A minibinder against an actinomycete methylated-DNA--protein-cysteine methyltransferase

The starting design was a 63-residue minibinder that rested two helices and the loop between them against methylated-DNA--protein-cysteine methyltransferase from Actinomycetes. All structures and binding outcomes described here were predicted, and none was checked by experiment.

Target sequence: MEPPVIRFTVDTPLPSGRMRVAATAHGVIWAAFHENDTEQMPEGLDLADPAAVDADRRARAVTQRLAAYFAGQWRKPSFELPIDWSLTSNLQRKVLHYLDATVPFGATITYGALAERCAGFDPEMARSGQAARLVGTIMATTPIAILIPAHRVVAADGLGGFGSGPDALPTKRWLLTLEGCIPPTLDWDGPEV

Starting binder: SRNMTPDARAKLAEYHSVLAQIFRVGNENDGDLRGNPEASRLMKRPAELIDQLKAETGLKPYQ

Structure prediction before any mutation:
């Protein structure tokens, strides 16, 4: 019998506050970085008893990995956590899977380059900016924020977007600063980069 | 933004509907939109709607 789905929060130093995470037997299926945004975990999941979650190995693994990452102690290309892709559409999966596989910690890619390289779009769609805009929507609506590194996708002339809400772009900036992609501000409160 | 006109709200709703149609076409084709005439047509519409929304929010009446 497969274990039930777990749902838990992870404390973070991010401007957006705690992360909310859900995991199945196959891995992390959903993660959001806003405590009170309109992004909701999908309905119909067979959730574990909340009392069992603190002892669940999956919750501890995700929490420990994120803690190490935010402390600057996990600098590998990816989080190396199992991912359950079942909430992604086929187009979304193609783009997100390519991103996760090819853009490591400390690197960025533009929306346009990701659209060109993921092999889901005609060259005309990529050149006209249509595909890049759709990639932006995919990044903004990903079911698995941060752990699949949507924050590493940037505009050619700036950070671009990162979902909605007043803390979204500050959170993207924080993550990119942690990863060494942009210089820290004077008020940087994270680990030495 | 929260005080958009009914016409602007309708355009925003159409924008989201067009995105849903694009994702449906992607699901029918294993995430691959290349060479698909319906996808090519659908992909043009979001930009048109964004341009129309910018015009409505940034343009003053001709009065």
């Amino acid at each position: 019998m497969e274990p039930p789905v777990i749902r838990f929060t992870v404390d973070t130093p991010l401007p957006s506050g705690r992360m909310r995470v859900a995991a199945t037997a196959h891995g992390v299926i959903w993660a959001a970085f806003h405590e009170n945004d309109t992004e909701q975990m999908p309905e119909g999941l067979d959730l574990a008893d909340p009392a069992a979650v603190d002892a669940d190995r999956r919750a501890r693994a995700v929490t420990q990995r994120l803690a190490a990452y935010f402390a600057g102690q996990w600098r590998k290309p990816s989080f190396e956590l199992p991912i359950d892709w079942s909430l992604t559409s086929n187009l979304q999966r193609k783009v997100l899977h390519y991103l996760d596989a090819t853009v490591p910690f400390g690197a960025t890619i533009t929306y346009g380059a990701l659209a060109e390289r993921c092999a889901g779009f005609d060259p005309e769609m990529a050149r006209s900016g249509q595909a890049a805009r759709l990639v932006g929507t995919i990044m903004a609506t990903t079911p698995i924020a941060i752990l699949i590194p949507a924050h590493r996708v940037v505009a050619a002339d700036g950070l671009g977007g990162f979902g909605s809400g007043p803390d979204a772009l500050p959170t993207k900036r924080w993550l990119l600063t942690l990863e060494g992609c942009i210089p820290p501000t004077l008020d940087w409160d994270g680990p030495e980069v | 933004s929260r005080n958009m006109t009914p016409d602007a709200r309708a355009k925003l709703a159409e924008y989201h509907s067009v995105l849903a149609q694009i994702f449906r076409v992607g699901n029918e084709n294993d995430g691959d939109l290349r060479g698909n005439p319906e996808a090519s047509r659908l992909m043009k519409r979001p930009a048109e709607l964004i341009d129309q929304l910018k015009a409505e929010t940034g343009l003053k009446p001709y009065q």

On the binder's first helix, Phe23 lay against a hydrophobic patch formed by the target's Leu91, Leu134 and Ile138, while Asn27 touched target Ser89 and hydrogen-bonded with Asn90. In the connecting loop, Leu33 met target Leu91, Phe121 and Met125 and made a backbone hydrogen bond with Gly120. Binder Arg34 ran along target residues Ala119 to Asp122, and the backbone of Gly35 bonded to Asp122. From the second helix, Met43 covered the target's Phe121, Met125, Gln130, Ala131 and Leu134.

Each step mutated the best design so far, called the incumbent, and was judged against it.

Step 1. The mutation A39G was computed to be strongly unfavorable. Ala39, in the binder's second helix, had only grazed target Met125, yet the glycine variant had no reliable pose. So small a contact hardly explains the result. Glycine may instead have loosened the helix that presented Met43.

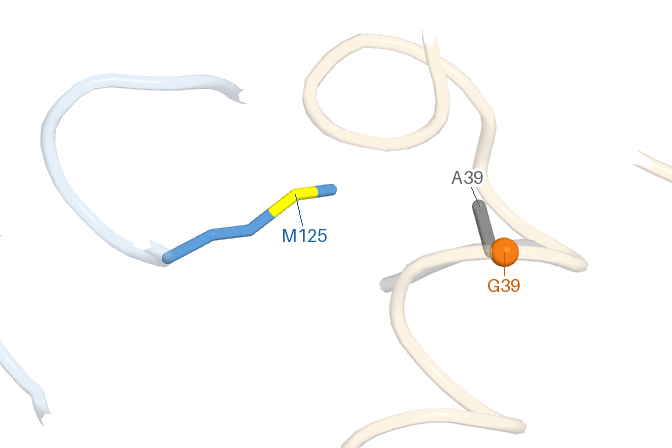
A39G near target Met125, with the variant laid onto the earlier pose, the old side chain in gray, the new one in orange and target residues in blue. Dashes in these pictures mark polar contacts in a single prediction; the text follows the consensus of the predictions, so the two can differ.

Step 2. Together, F23Y and G31D were also predicted to be highly unfavorable. Binder Phe23 had occupied the hydrophobic patch, and loop residue Gly31 had lain lightly against target Asn90, Leu91, Lys94 and Gly120. The variant could not be placed with confidence, and this step alone could not distinguish the effect of the new hydroxyl from that of the new carboxylate.

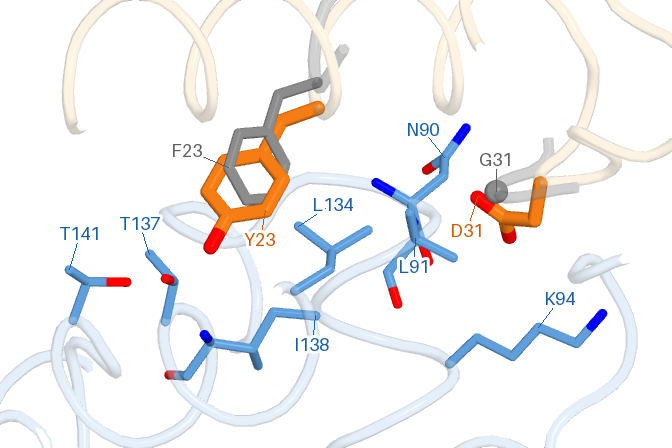
F23Y and G31D with target Asn90, Leu91, Lys94, Leu134, Thr137, Ile138 and Thr141.

Step 3. F23Y alone was computed to be strongly favorable, and the variant became the incumbent. The ring kept target Leu91 and Ile138, left Leu134, and reached Ser89 and Gln92. Tyrosine plausibly suited a site where hydrophobic residues bordered polar ones. Elsewhere, binder Tyr15 gained a hydrogen bond to target Thr137, binder Leu19 settled against the same threonine, and the backbone of binder Ala47 bonded to target Arg133. The result pointed to G31D as the liability in step 2.

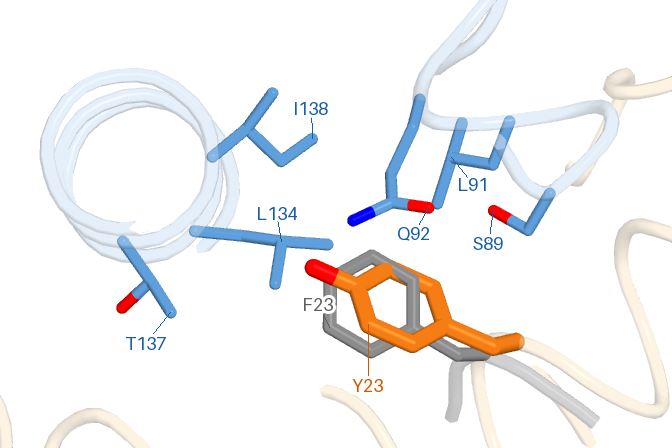
F23Y among target Ser89, Leu91, Gln92, Leu134, Thr137 and Ile138.

Step 4. Combining L33I with A39Q gave a very unfavorable prediction, with no dependable pose. Binder Leu33 had fitted against target Leu91, Phe121 and Met125, with Ala39 at the edge of Met125. Isoleucine branches nearer the backbone and might have disturbed the bond to target Gly120, or glutamine might have crowded the methionine. Neither mutation was tested alone.

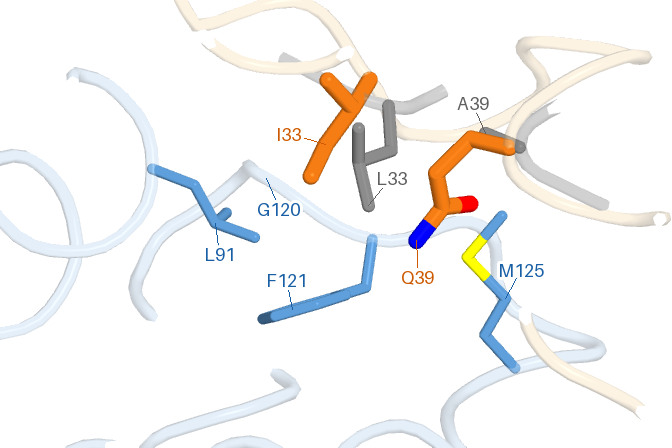
L33I and A39Q laid onto the earlier pose, with target Leu91, Gly120, Phe121 and Met125.

Step 5. G31L was computed to be strongly unfavorable. Although binder Gly31 had only brushed the target around Asn90 and Lys94, leucine left the complex without a trustworthy pose. Since aspartate had also fared badly, the loop probably needed either the space that glycine leaves or the backbone angles it permits.

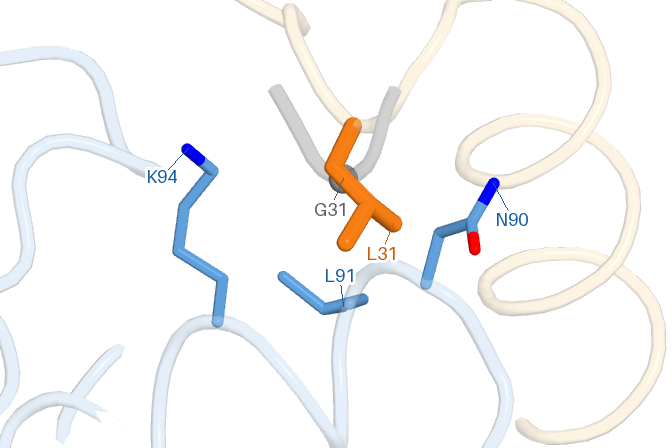
G31L laid onto the earlier pose, beside target Asn90, Leu91 and Lys94.

Step 6. For D30Q, the computed effect was unfavorable. Both the old and new loop residues made only glancing contact with target Asn90 and Lys94, and binder Tyr62 even gained a contact with target Thr141. The contacts did not explain the decline, though removing a negative charge near Lys94 may have contributed.

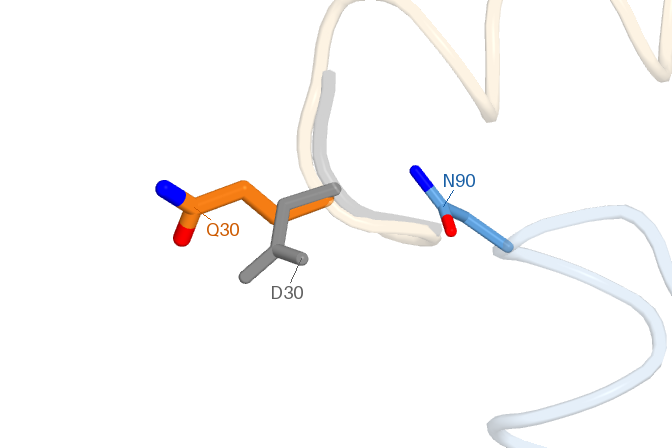
D30Q beside target Asn90.

Step 7. Near the binder's C-terminus, Y62N was predicted to be very unfavorable. Tyrosine had rested on target Thr137 and Ala140, whereas asparagine scarcely reached Thr137. Binder Leu33 also lost its contact with target Met125. The short amide apparently could not replace the broad surface of the ring.

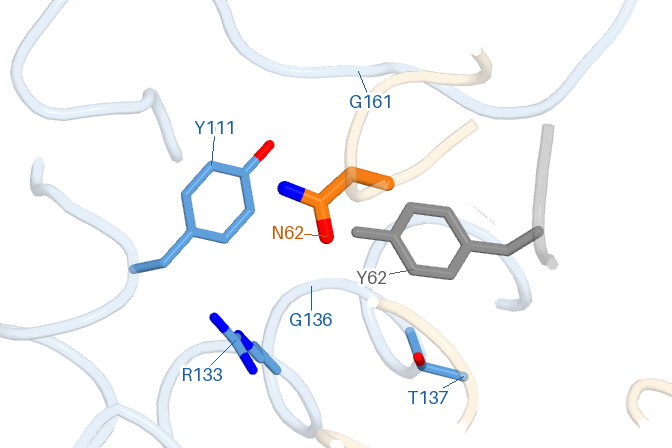
Y62N with the old binder laid onto the new pose, showing target Tyr111, Arg133, Gly136, Thr137 and Gly161.

Step 8. The pair L19I and D51E was computed to be about neutral, so the incumbent stayed. In the first helix, isoleucine touched target Thr137 as leucine had. In the second, glutamate failed to keep the salt bridge between Asp51 and target Arg133, and binder Ala47 lost its backbone bond to that arginine. These polar contacts may have been worth little, unless the isoleucine offset their loss.

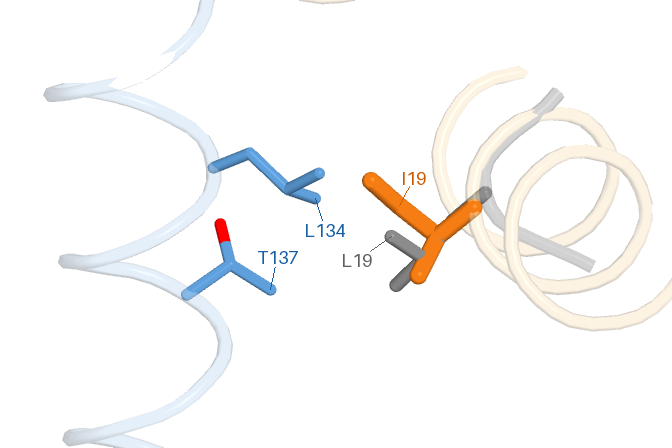
L19I with target Leu134 and Thr137.

Step 9. L33R was predicted to be highly unfavorable, and no convincing pose emerged. The mutation put a long, charged side chain where binder Leu33 had nestled among target Leu91, Phe121 and Met125. That nonpolar surface probably offered little compensation for stripping water from an arginine.

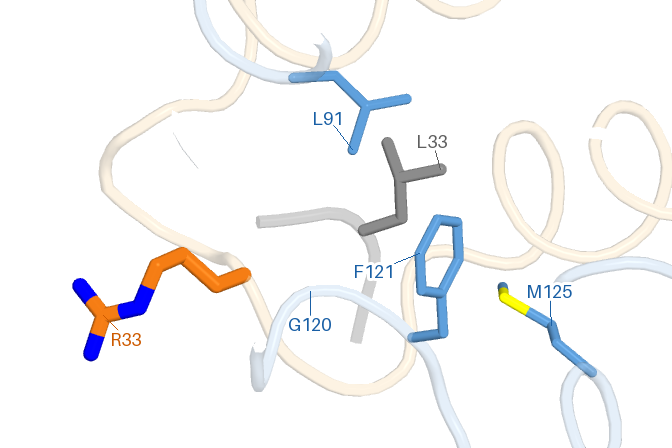
L33R laid onto the earlier pose, with target Leu91, Gly120, Phe121 and Met125.

Step 10. G31Q with I50Q was computed to be strongly unfavorable. Ile50, in the binder's second helix, had been in marginal contact with target Arg133 and Thr137, and Gly31 with the region around Asn90. The variant had no reliable placement. Losing the glycine could have sufficed, judging from step 5, so the effect of I50Q remained unknown.

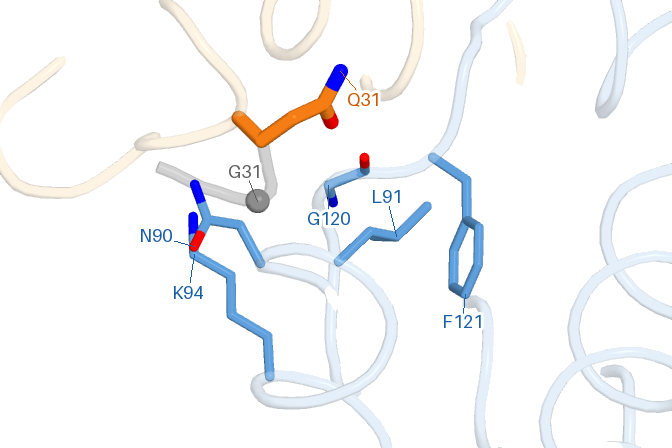
G31Q with target Asn90, Leu91, Lys94, Gly120 and Phe121.

Step 11. The prediction for G35R with K44T was very unfavorable, again without a credible pose. Binder Gly35 had made a backbone bond to target Asp122, while Lys44 had just touched target Gln130. Arginine might have distorted the loop despite the nearby negative charge, and threonine is a poorer helix former than lysine. Their effects could not be separated.

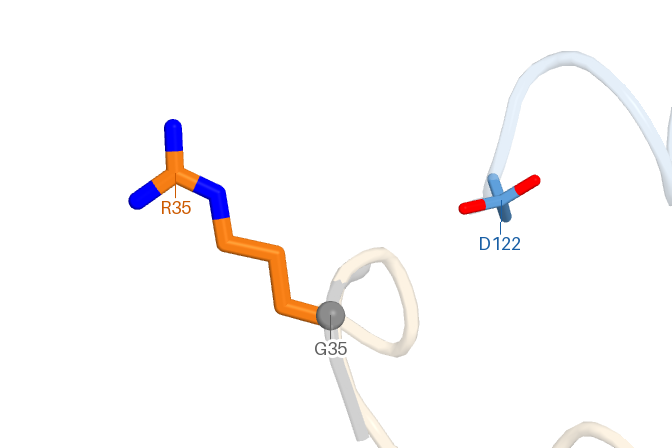
G35R beside target Asp122.

Step 12. G31D paired with K44R was computed to be strongly unfavorable. The variant could not be positioned reliably. Arginine preserved the binder's positive charge near target Gln130, which made the aspartate the likelier cause. Even with target Lys94 close by, a carboxylate seemed unable to stand in for Gly31.

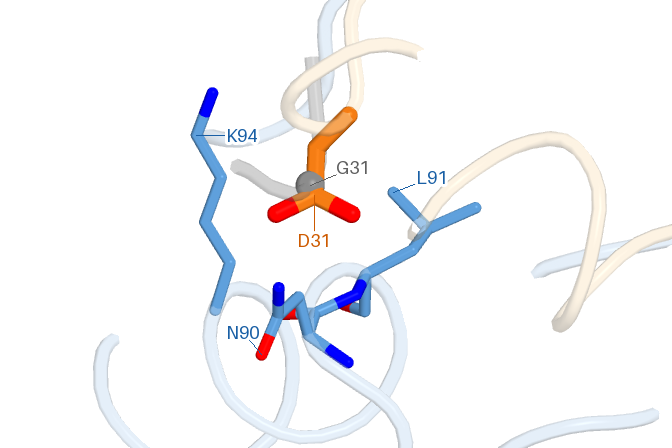
G31D near target Asn90, Leu91 and Lys94.

Step 13. R34K and M43H together were predicted to be highly unfavorable and yielded no secure pose. Binder Arg34 had lined the target loop and bonded to the backbone of Ala119, and Met43 had filled a largely hydrophobic site between target Phe121 and Leu134. Lysine lacks arginine's flat guanidinium group, while histidine is stiffer and more polar than methionine. Either change could have been responsible.

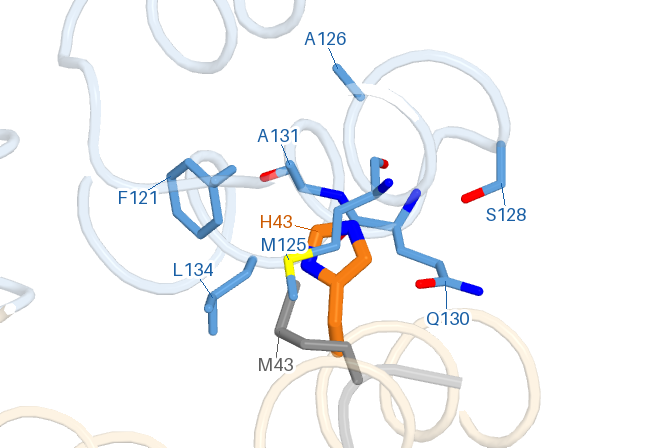
M43H laid onto the earlier pose, among target Phe121, Met125, Ala126, Ser128, Gln130, Ala131 and Leu134.

Step 14. Y62F was computed to be unfavorable, though less so than Y62N. The binder's ring kept target Thr137 but exchanged Ala140 for Arg133 and Gly136. Taken together, the two variants suggested that the ring supplied useful packing and the hydroxyl helped position it, although no hydrogen bond from Tyr62 was identified.

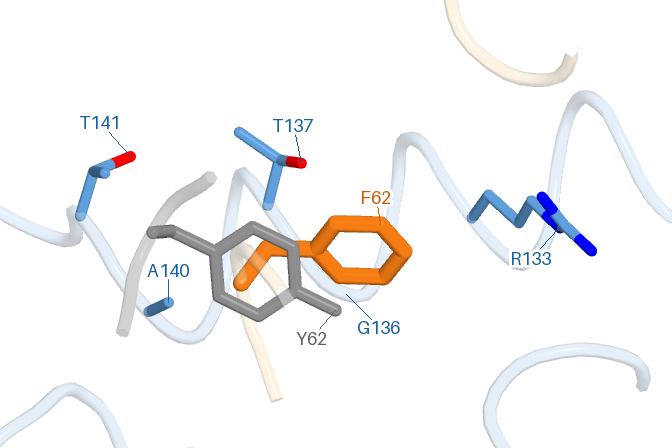
Y62F with target Arg133, Gly136, Thr137, Ala140 and Thr141.

Step 15. N27D with P46F was computed to be favorable, and both mutations passed into the new incumbent. Binder Asp27 retained the asparagine's contact with target Ser89 and its hydrogen bonds with Asn90. Pro46 had made no persistent target contact, but Phe46 reached from the second helix to target Leu134 and Thr137. Binder Ala47 gained target Gln130, while Tyr15 lost its bond to target Thr137 and Arg34 lost its hold on target Ala119. The added aromatic packing was a plausible source of the gain, but neither mutation was isolated.

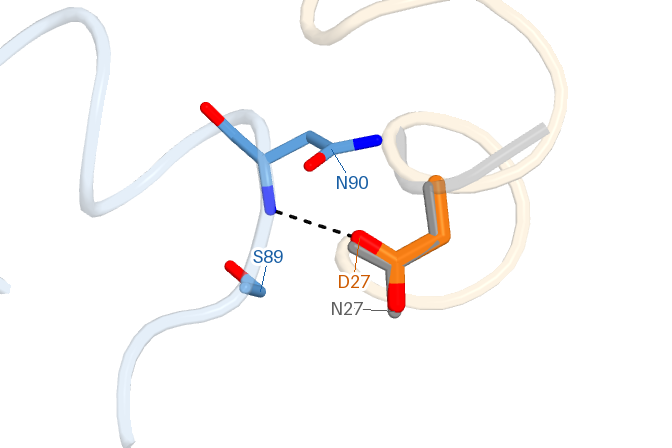
N27D with target Ser89 and Asn90.

Step 16. The combination of L33Q and K44R was predicted to be unfavorable. Binder Gln33 kept target Leu91, Phe121 and the backbone bond to Gly120, but lost Met125. Arg44 made fuller contact with target Gln130 as binder Met43 withdrew from it. Binder Asp27 added packing against target Asn90, and Arg34 recovered its bond to target Ala119. These gains may not have covered the cost of a polar amide in leucine's hydrophobic site, although the arginine's share was unresolved.

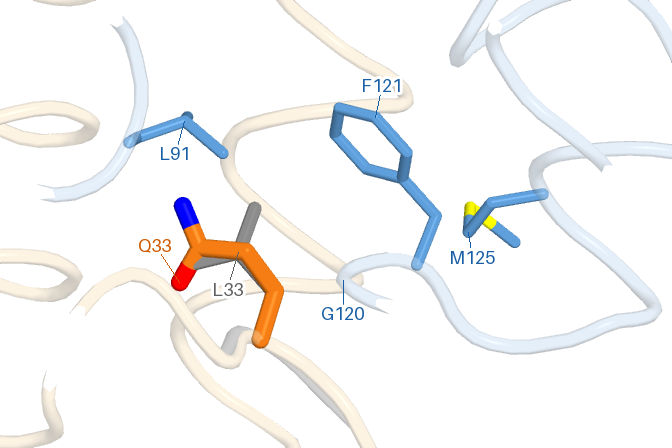
L33Q with target Leu91, Gly120, Phe121 and Met125.

The best design overall came from step 15 and carried F23Y, N27D and P46F. Its interface was modelled with confidence and was computed to be far more favorable than that of the starting design.

Final binder: SRNMTPDARAKLAEYHSVLAQIYRVGDENDGDLRGNPEASRLMKRFAELIDQLKAETGLKPYQ

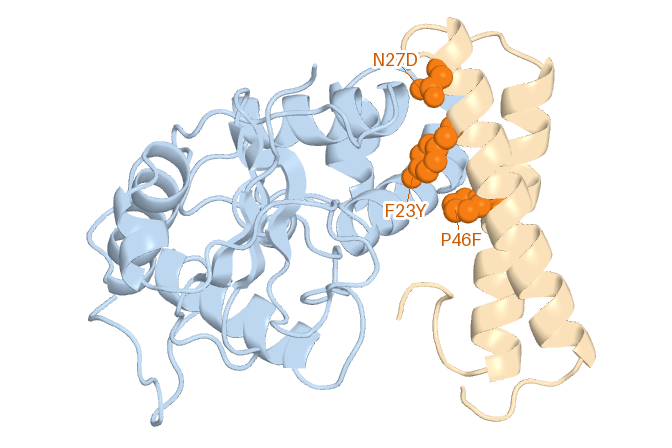
The final complex, with the target in pale blue, the binder in pale orange and side chains that differ from the start as orange spheres.

For this target, the predictions favored hydrophobic packing bordered by polar contacts. Binder position 23 did best with tyrosine, spanning target Leu91 and Ile138 and the polar Ser89 and Gln92. Leucine at 33 and methionine at 43 covered the surface around target Phe121 and Met125, and tyrosine at 62 was preferred against target Thr137 and Ala140. Phenylalanine at 46, on target Leu134 and Thr137, was favored in combination with aspartate at 27, bonded to target Asn90. The binder's loop did best with Asp30, Gly31, Arg34 and Gly35 left in place, though the last two were only changed alongside other mutations. The predictions argued most clearly against any of the tested side chains in place of Gly31, a positive charge at 33, glycine at 39 and loss of the aromatic ring at 62.